A nanobody against a Streptomyces DUF5988 family protein

The surface covered by the nanobody was built from β-strands and the loops beside them, with hydrophobic side chains and prolines set among serines and other polar residues. It belonged to a DUF5988 family protein from Streptomyces, possibly one domain of a longer chain. Nothing was measured: all structures and effects on binding came from computational prediction.

Target sequence: MSVKEVSVLLCGGPLEGAPESERLVRVSDPQQTFKLFKGNRYEHFLPSSESRVVSGQEVPVFLWSHRTFVAE

Starting nanobody sequence: QVQLQESGGGLVQPGGSLRLSCAASGDTSGISLTGWYRQAPGHQRELVAVKFSAGLSFYTESVKGRFTISRDNARKMVYLQMNSLKPEDTAVYYCNANRLIRSGGSLSGYNYWGQGTQVTVSS

Here is the predicted structure of the unmutated complex.
Amino acid sequence: MSVKEVSVLLCGGPLEGAPESERLVRVSDPQQTFKLFKGNRYEHFLPSSESRVVSGQEVPVFLWSHRTFVAE
Amino acid sequence: QVQLQESGGGLVQPGGSLRLSCAASGDTSGISLTGWYRQAPGHQRELVAVKFSAGLSFYTESVKGRFTISRDNARKMVYLQMNSLKPEDTAVYYCNANRLIRSGGSLSGYNYWGQGTQVTVSS
């Protein structure tokens, strides 16, 4: 459990067009890359200086950068 | 190249105040001064404060209500006002900046760190 986590909005890449509810995640450091696991790969989202209002609350925006694949 | 320089550290008694400054110089196009981290001996570097656009700021729990981050984008400066200082705030404080570069369909991120400024809170 972490009471110090921050909600952030993931934008771009494979989440382009996805509903905002699916793009909200909680992170422990809003200045570190967030890696979204997709089975055989990670989608990397970088912290940005942007923010958006989601459901009346302003949250930081993370922007898709690239993907890396999990080695077996 | 980009250089970040912290200043304003020093020795202060518990309950005292300090104001840290961080200046970016060199090729600063596309650079965002984003926050402050600190590192005490024997500990990992930890986030202290970060400032996002539109006045949104986040602080680690132990400094909320005592520290205030602010930015001056025109001067490429970020500040940390530290009030009600405690011995556990003793650390080297680093400012951080990032640059996001889009090339084709990819976005690359680069982080820059200052040399650090020592803050010591002791009676």
């Amino acid at each position: 459990m972490s009471v110090k986590e921050v909600s952030v909005l993931l934008c771009g890449g494979p989440l382009e067009g996805a509903p905002e509810s699916e793009r909200l995640v909680r992170v422990s450091d809003p200045q570190q890359t967030f890696k979204l696991f997709k089975g055989n790969r990670y989608e990397h989202f970088l912290p940005s200086s942007e923010s958006r209002v989601v459901s009346g609350q302003e949250v930081p925006v993370f922007l898709w950068s690239h993907r890396t694949f999990v080695a077996e | 190249q980009v250089q970040l320089q912290e200043s304003g550290g020093g020795l202060v008694q518990p309950g005292g105040s300090l104001r840290l400054s961080c200046a970016a110089s060199g090729d600063t196009s596309g650079i965002s001064l984003t926050g402050w981290y600190r590192q005490a001996p024997g500990h990992q570097r930890e986030l202290v404060a970060v400032k996002f656009s539109a006045g949104l700021s986040f602080y680690t729990e132990s400094v909320k209500g005592r520290f205030t981050i602010s930015r001056d984008n025109a001067r490429k400066m970020v500040y940390l006002q530290m009030n009600s200082l405690k011995p556990e705030d003793t650390a080297v404080y680093y400012c951080n900046a990032n640059r996001l570069i889009r090339s084709g369909g990819s976005l690359s991120g680069y982080n820059y760190w200052g040399q650090g400024t020592q803050v010591t809170v002791s009676s």

Residues are numbered sequentially along each chain, not by an antibody scheme. At the outset, the binder's CDR2 laid Phe52, Leu56 and Phe58 around target Pro60, and its CDR3 placed Leu100 and Leu107 against target Leu46. Binder Thr34 and Tyr37 formed hydrogen bonds to target Gln31 and Asp29, respectively. Each mutant was made from, and compared with, the best design so far, called the baseline.

The first mutant was L107I+S108G, and it was predicted to bind about as tightly as the baseline. In CDR3, isoleucine kept the leucine's contact with target Leu63 and its backbone hydrogen bond to Ser65, but lost the packing on Leu46 and Ser65. Position 108 remained peripheral. New contacts from binder Ser32 and Leu33 may have compensated.

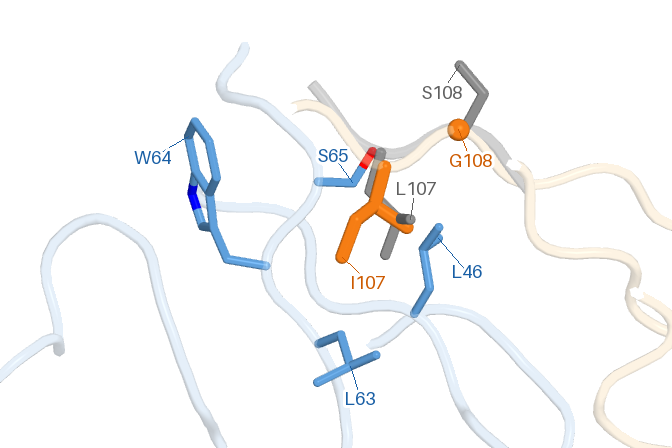
L107I+S108G near target Leu46, Leu63, Trp64 and Ser65, with old side chains in gray, new ones in orange and target residues in blue. The close-ups each come from a single predicted structure, whose polar contacts are dashed; the text goes by what most predictions agree on, which may be fewer bonds.

The binder was next given S108E, with no real change in computed binding. Glutamate, like serine, only grazed target Leu46, so the charge probably remained in solvent.

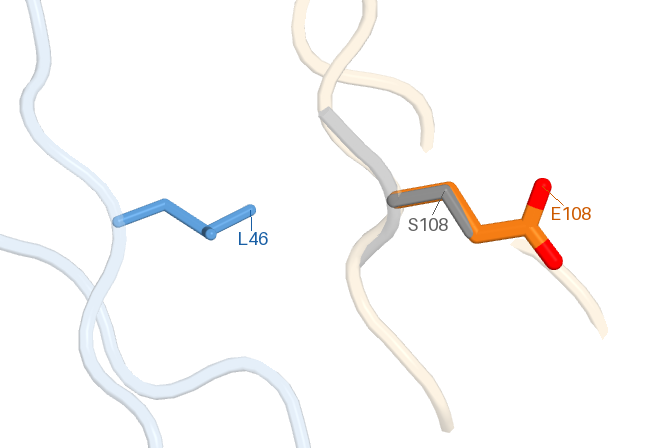
S108E beside target Leu46.

The S53A mutant showed essentially unchanged predicted binding. This CDR2 residue lost its hydrogen bond to target Ser51, but kept its main-chain bond to Ser49 and now packed against that residue. The hydroxyl appeared dispensable, as is common where water can replace a partner.

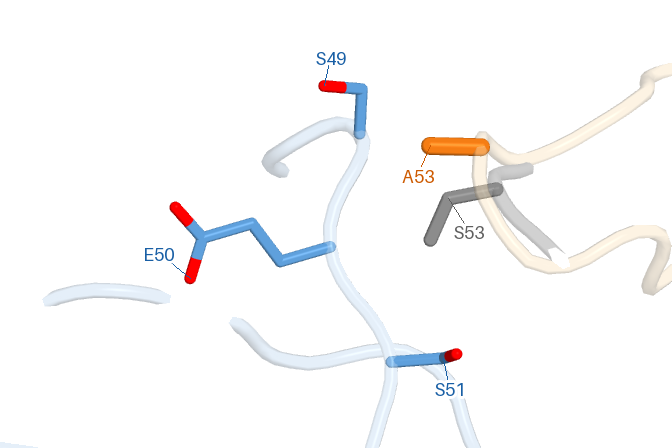
S53A with target Ser49, Glu50 and Ser51.

For S106L+S108T, the modelled effect was neutral. Both CDR3 positions stayed at the fringe, with Leu106 brushing target Ser65 and His66, and Thr108 brushing Leu46. The added nonpolar surface apparently found little to bury against.

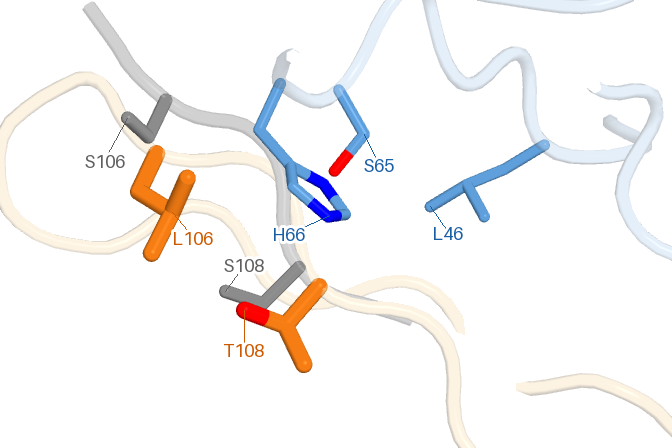
S106L+S108T near target Leu46, Ser65 and His66.

With S53N+A54Q, the binder was expected to hold the target about as well as before. Asn53 retained a hydrogen bond to target Ser51 but lost the main-chain bond to Ser49, while position 54 still had no stable partner. Each of the two bonds at position 53 had now been lost without evident cost.

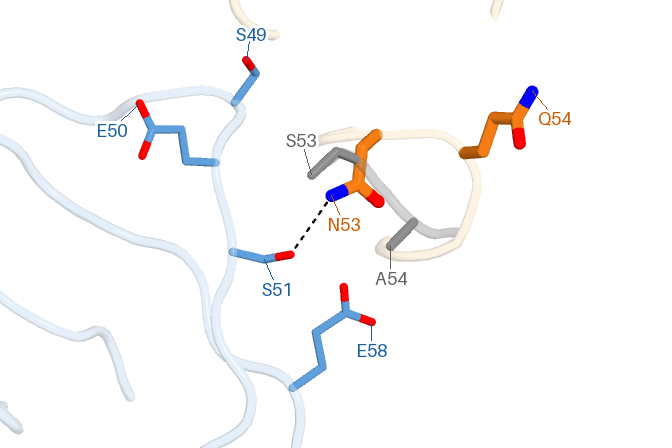
S53N+A54Q near target Ser49, Glu50, Ser51 and Glu58.

The mutations F52Q+F58Q brought a decline in predicted binding. Phe52 had rested on target Pro30 and Pro60, and Phe58 on Val6 and Pro60. The mutant could not be placed reliably, so its contacts were unknown. Aromatic rings stack well on proline, and two polar amides probably covered this patch poorly, although their separate costs were unresolved.

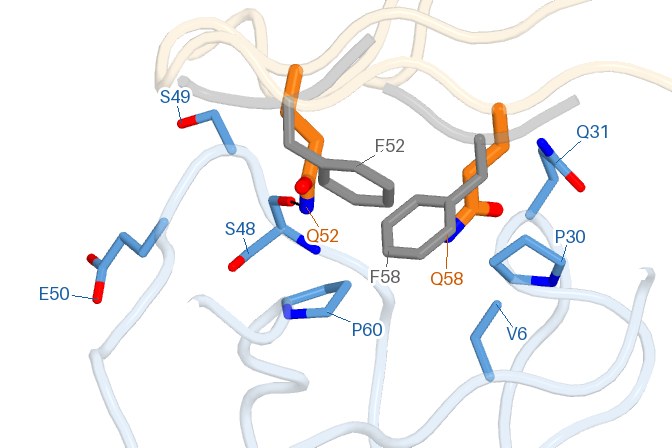
F52Q+F58Q with target Val6, Pro30, Pro60 and neighboring residues.

The L56E+G109P mutant showed reduced binding in the model and had no dependable pose. Leu56 had lain across target Glu58, Val59 and Pro60, where a glutamate might be repelled by Glu58. Gly109 had only skimmed target Leu46, but proline could have constrained the CDR3 backbone. Either mutation might have been responsible.

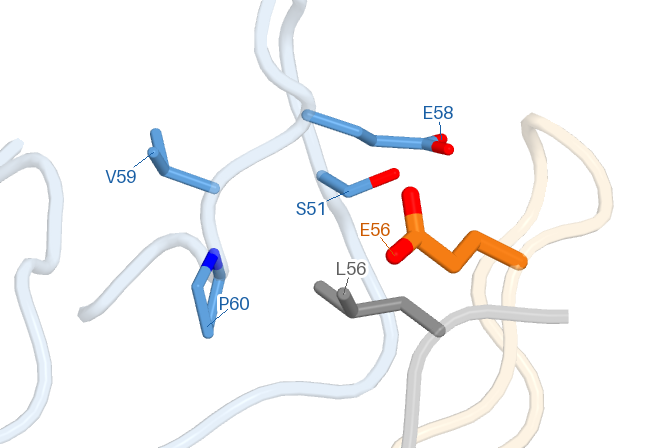
L56E with target Ser51, Glu58, Val59 and Pro60.

The computed effect of V50R was unfavorable. Val50, in CDR2, had packed against target Gln31, and the arginine mutant gave no trustworthy complex. A long, charged side chain probably did not fit there, even with target Asp29 nearby.

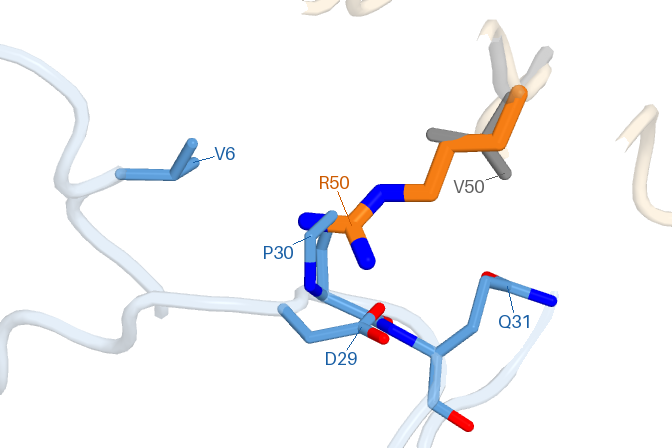
V50R laid onto the earlier design's pose, with target Val6, Asp29, Pro30 and Gln31.

When S106R was evaluated, the result was a tighter predicted binder. Serine had scarcely reached target Ser65, whereas arginine packed on His66. Reach and the ability of a flat guanidinium group to lie against a ring may explain this, since leucine had only brushed the histidine. Binder Thr34 lost its hydrogen bond to target Gln31, but the mutant became the new baseline.

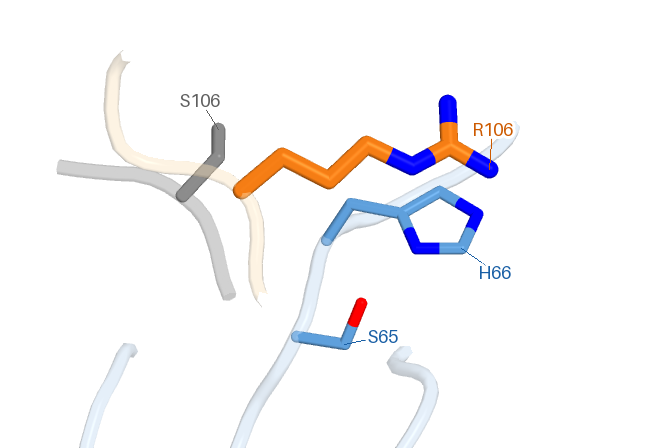
S106R with target Ser65 and His66.

The mutations R106A+G109I were introduced, and modelled binding fell sharply, leaving no reliable pose. Alanine removed the side chain that had reached target His66. Because the starting design had docked with a small serine there, the branched isoleucine replacing Gly109 may also have disturbed CDR3.

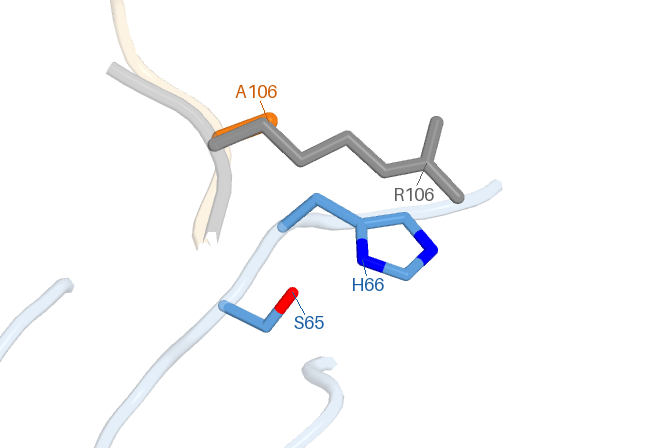
R106A with target Ser65 and His66.

The S32D+G105A mutant showed weaker predicted binding. In CDR1, Asp32 turned a glancing contact with target Ser49 into packing and a hydrogen bond, while position 105 remained marginal to Trp64 and Ser65. Binder Phe58 lost a contact it had acquired with target Pro30. The contacts did not clearly explain the decline, though desolvating a carboxylate can cost more than one hydrogen bond returns.

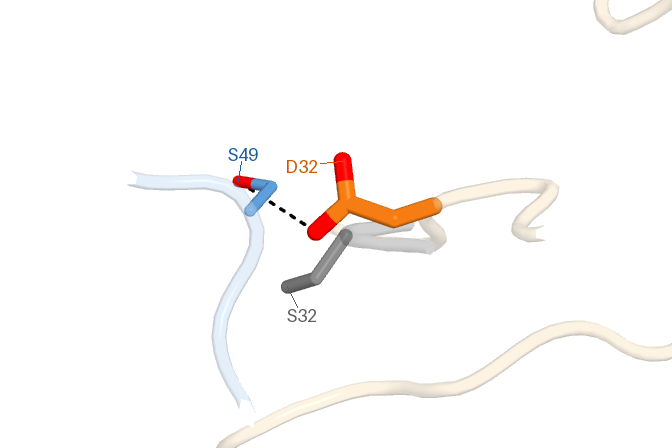
S32D beside target Ser49.

For F58A, the predicted effect was negligible. The ring had packed on target Val6 and Pro30, whereas alanine met Met1 and Val3. Binder Phe52 took over Val6, and framework Leu47 gained contacts with target Val3 and Gln31. Neighbors thus seemed able to cover for this ring.

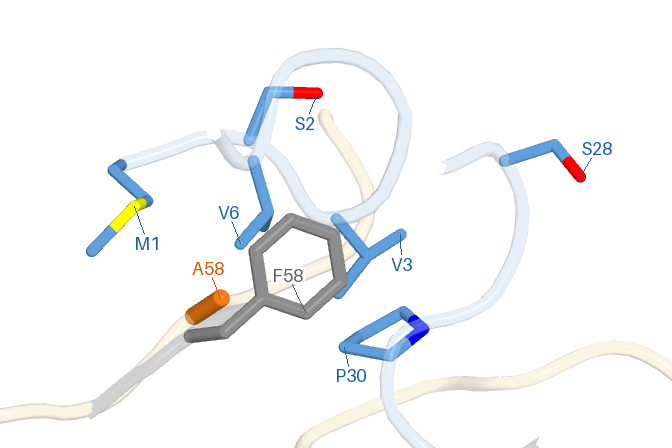
F58A with target Met1, Val3, Val6, Pro30 and nearby residues.

The mutant L56F+L100F was computed to bind more loosely than the baseline. Phe56 kept target Glu58 and Pro60 but lost Val59, and Phe100 met the same Leu46 and Ser48 as the leucine had. Binder Phe52 shifted from target Pro30 toward Ser49. One or both rings presumably fitted less well than leucine.

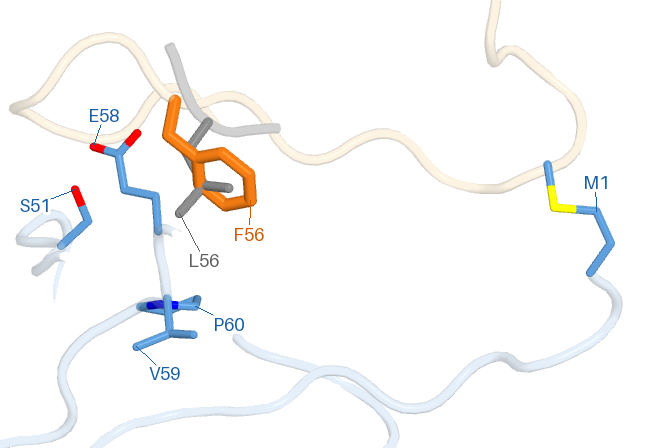
L56F with target Met1, Ser51, Glu58, Val59 and Pro60.

Introducing V50W+L100I caused a large drop in predicted binding, and no credible pose emerged. Val50 had sat against target Gln31, and Leu100 against Leu46 and Ser48. Tryptophan, like arginine, may have been too large for position 50, but this pair alone could not apportion the loss.

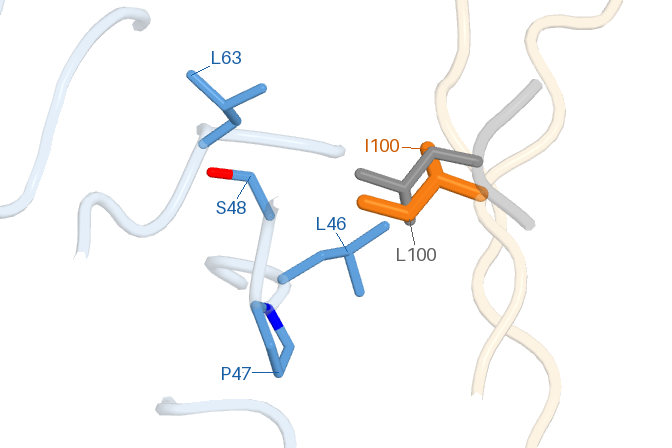
L100I with target Leu46, Pro47, Ser48 and Leu63.

The F58L mutant showed about the same modelled binding as the baseline. Leucine preserved the packing on target Val6 and Pro30, suggesting that an aliphatic side chain could serve here.

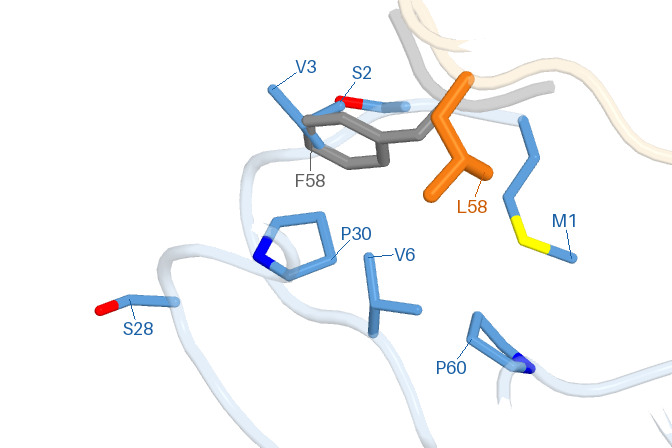
F58L with target Val6, Pro30, Pro60 and nearby residues.

On its own, L100I had an unfavorable predicted effect. Isoleucine still touched target Leu46 and Ser48, but binder Leu107 lost its packing on Leu46, and a restored bond from binder Thr34 to target Gln31 did not compensate. Branching closer to the backbone may have altered the fit of CDR3. The decline was smaller than for V50W+L100I, implying an additional cost from tryptophan.

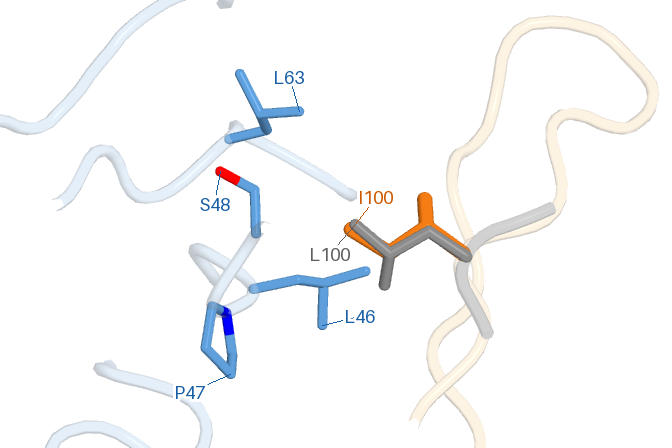
L100I alone, with target Leu46, Pro47, Ser48 and Leu63.

With S32V+R99K, the binder was predicted to be tighter than the baseline, which it replaced. Val32 packed on target Ser48 and Ser49, where serine had made only a fleeting contact. Position 99, in CDR3, had no steady partner before or after. Binder Val50 gained target Pro30, Phe52 gained Phe62, and Phe58 moved from Pro30 to Pro60, while Leu107 released Leu46. Valine offered the more direct explanation, but neither mutation was tested alone.

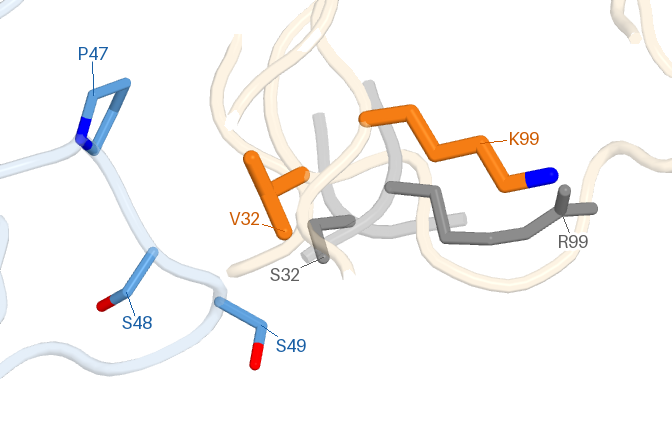
S32V+R99K near target Pro47, Ser48 and Ser49.

The mutations F58L+N96M led to a decline in computed binding. Leu58 kept target Val6 but lost Pro60. At the base of CDR3, Met96 packed on target Gln31 without the hydrogen bond that asparagine had made, although binder Asn111 gained one. Binder Phe52 and Leu56 also lost contacts. The earlier tolerance of F58L cast suspicion on methionine, but the baseline had since changed.

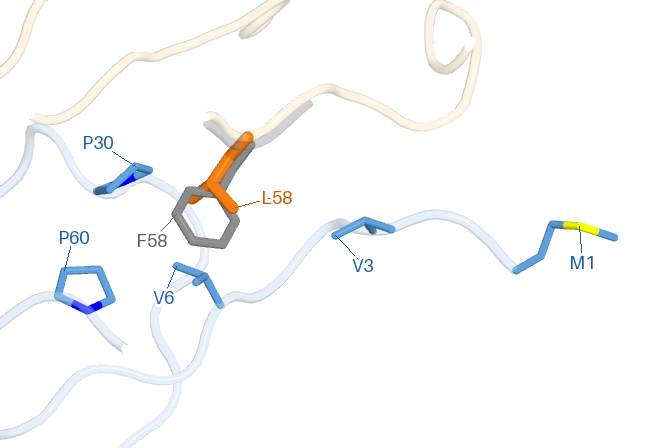
F58L with target Met1, Val3, Val6, Pro30 and Pro60.

The T34N+A54S mutant showed improved predicted binding and was carried forward. In CDR1, Asn34 gave up the threonine's faint contact with target Gln31, and in CDR2, Ser54 only grazed Ser49 and Ser51. These contacts did not explain the gain, which may have arisen indirectly through loop conformation.

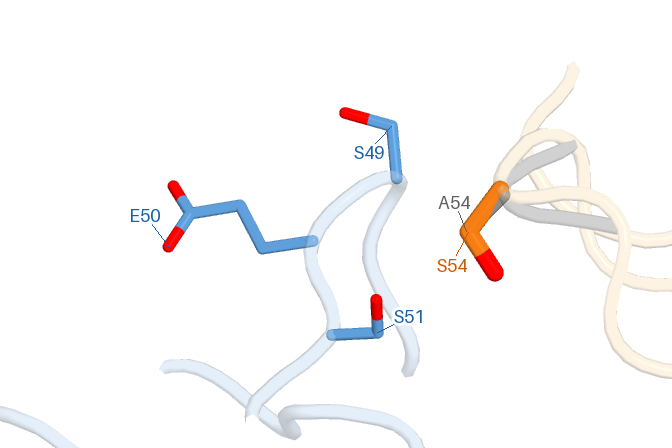
A54S near target Ser49, Glu50 and Ser51.

This mutant, carrying S32V+T34N+A54S+R99K+S106R, was the best design overall. Its predicted binding was far better than that of the starting nanobody, and its interface was modelled with confidence.

Final nanobody sequence: QVQLQESGGGLVQPGGSLRLSCAASGDTSGIVLNGWYRQAPGHQRELVAVKFSSGLSFYTESVKGRFTISRDNARKMVYLQMNSLKPEDTAVYYCNANKLIRSGGRLSGYNYWGQGTQVTVSS

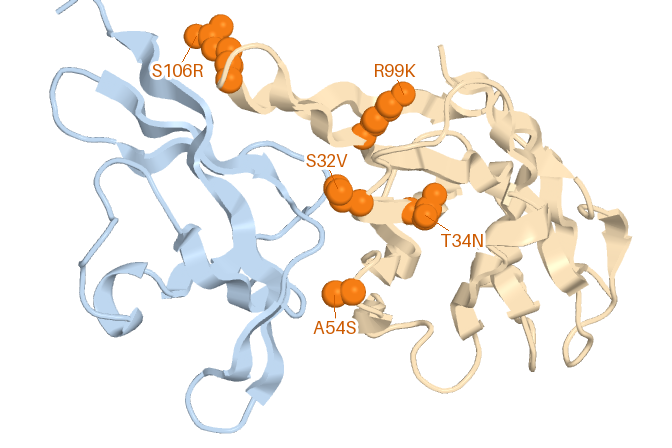
The final complex, with the target in pale blue, the binder in pale orange and side chains that differ from the start as orange spheres.

Taken together, the predictions favored hydrophobic cover over target Pro30, Pro60 and their neighbors, supplied by a compact Val50, an aromatic Phe52 and Leu56, with more latitude at binder position 58. In CDR3, they favored leucine at 100 against target Leu46 and Ser48, arginine at 106 against His66, and an aliphatic residue at 107 against Leu63, with its backbone bonded to Ser65. Valine at binder position 32 appeared to suit target Ser48 and Ser49. Polar groups completed the final interface, with binder Tyr37 bonded to target Asp29, and Asn98 and Asn111 to the backbone of Gln31, against which binder Leu33 also packed. Binder positions 53 and 108 were permissive.

The predictions argued against bulky residues at binder position 50 and isoleucine at 100. Less certainly, because the mutations came in pairs, they disfavored polar replacements across 52, 56 and 58, phenylalanine at 56 or 100, aspartate at 32, methionine at 96 and the loss of glycine at 109.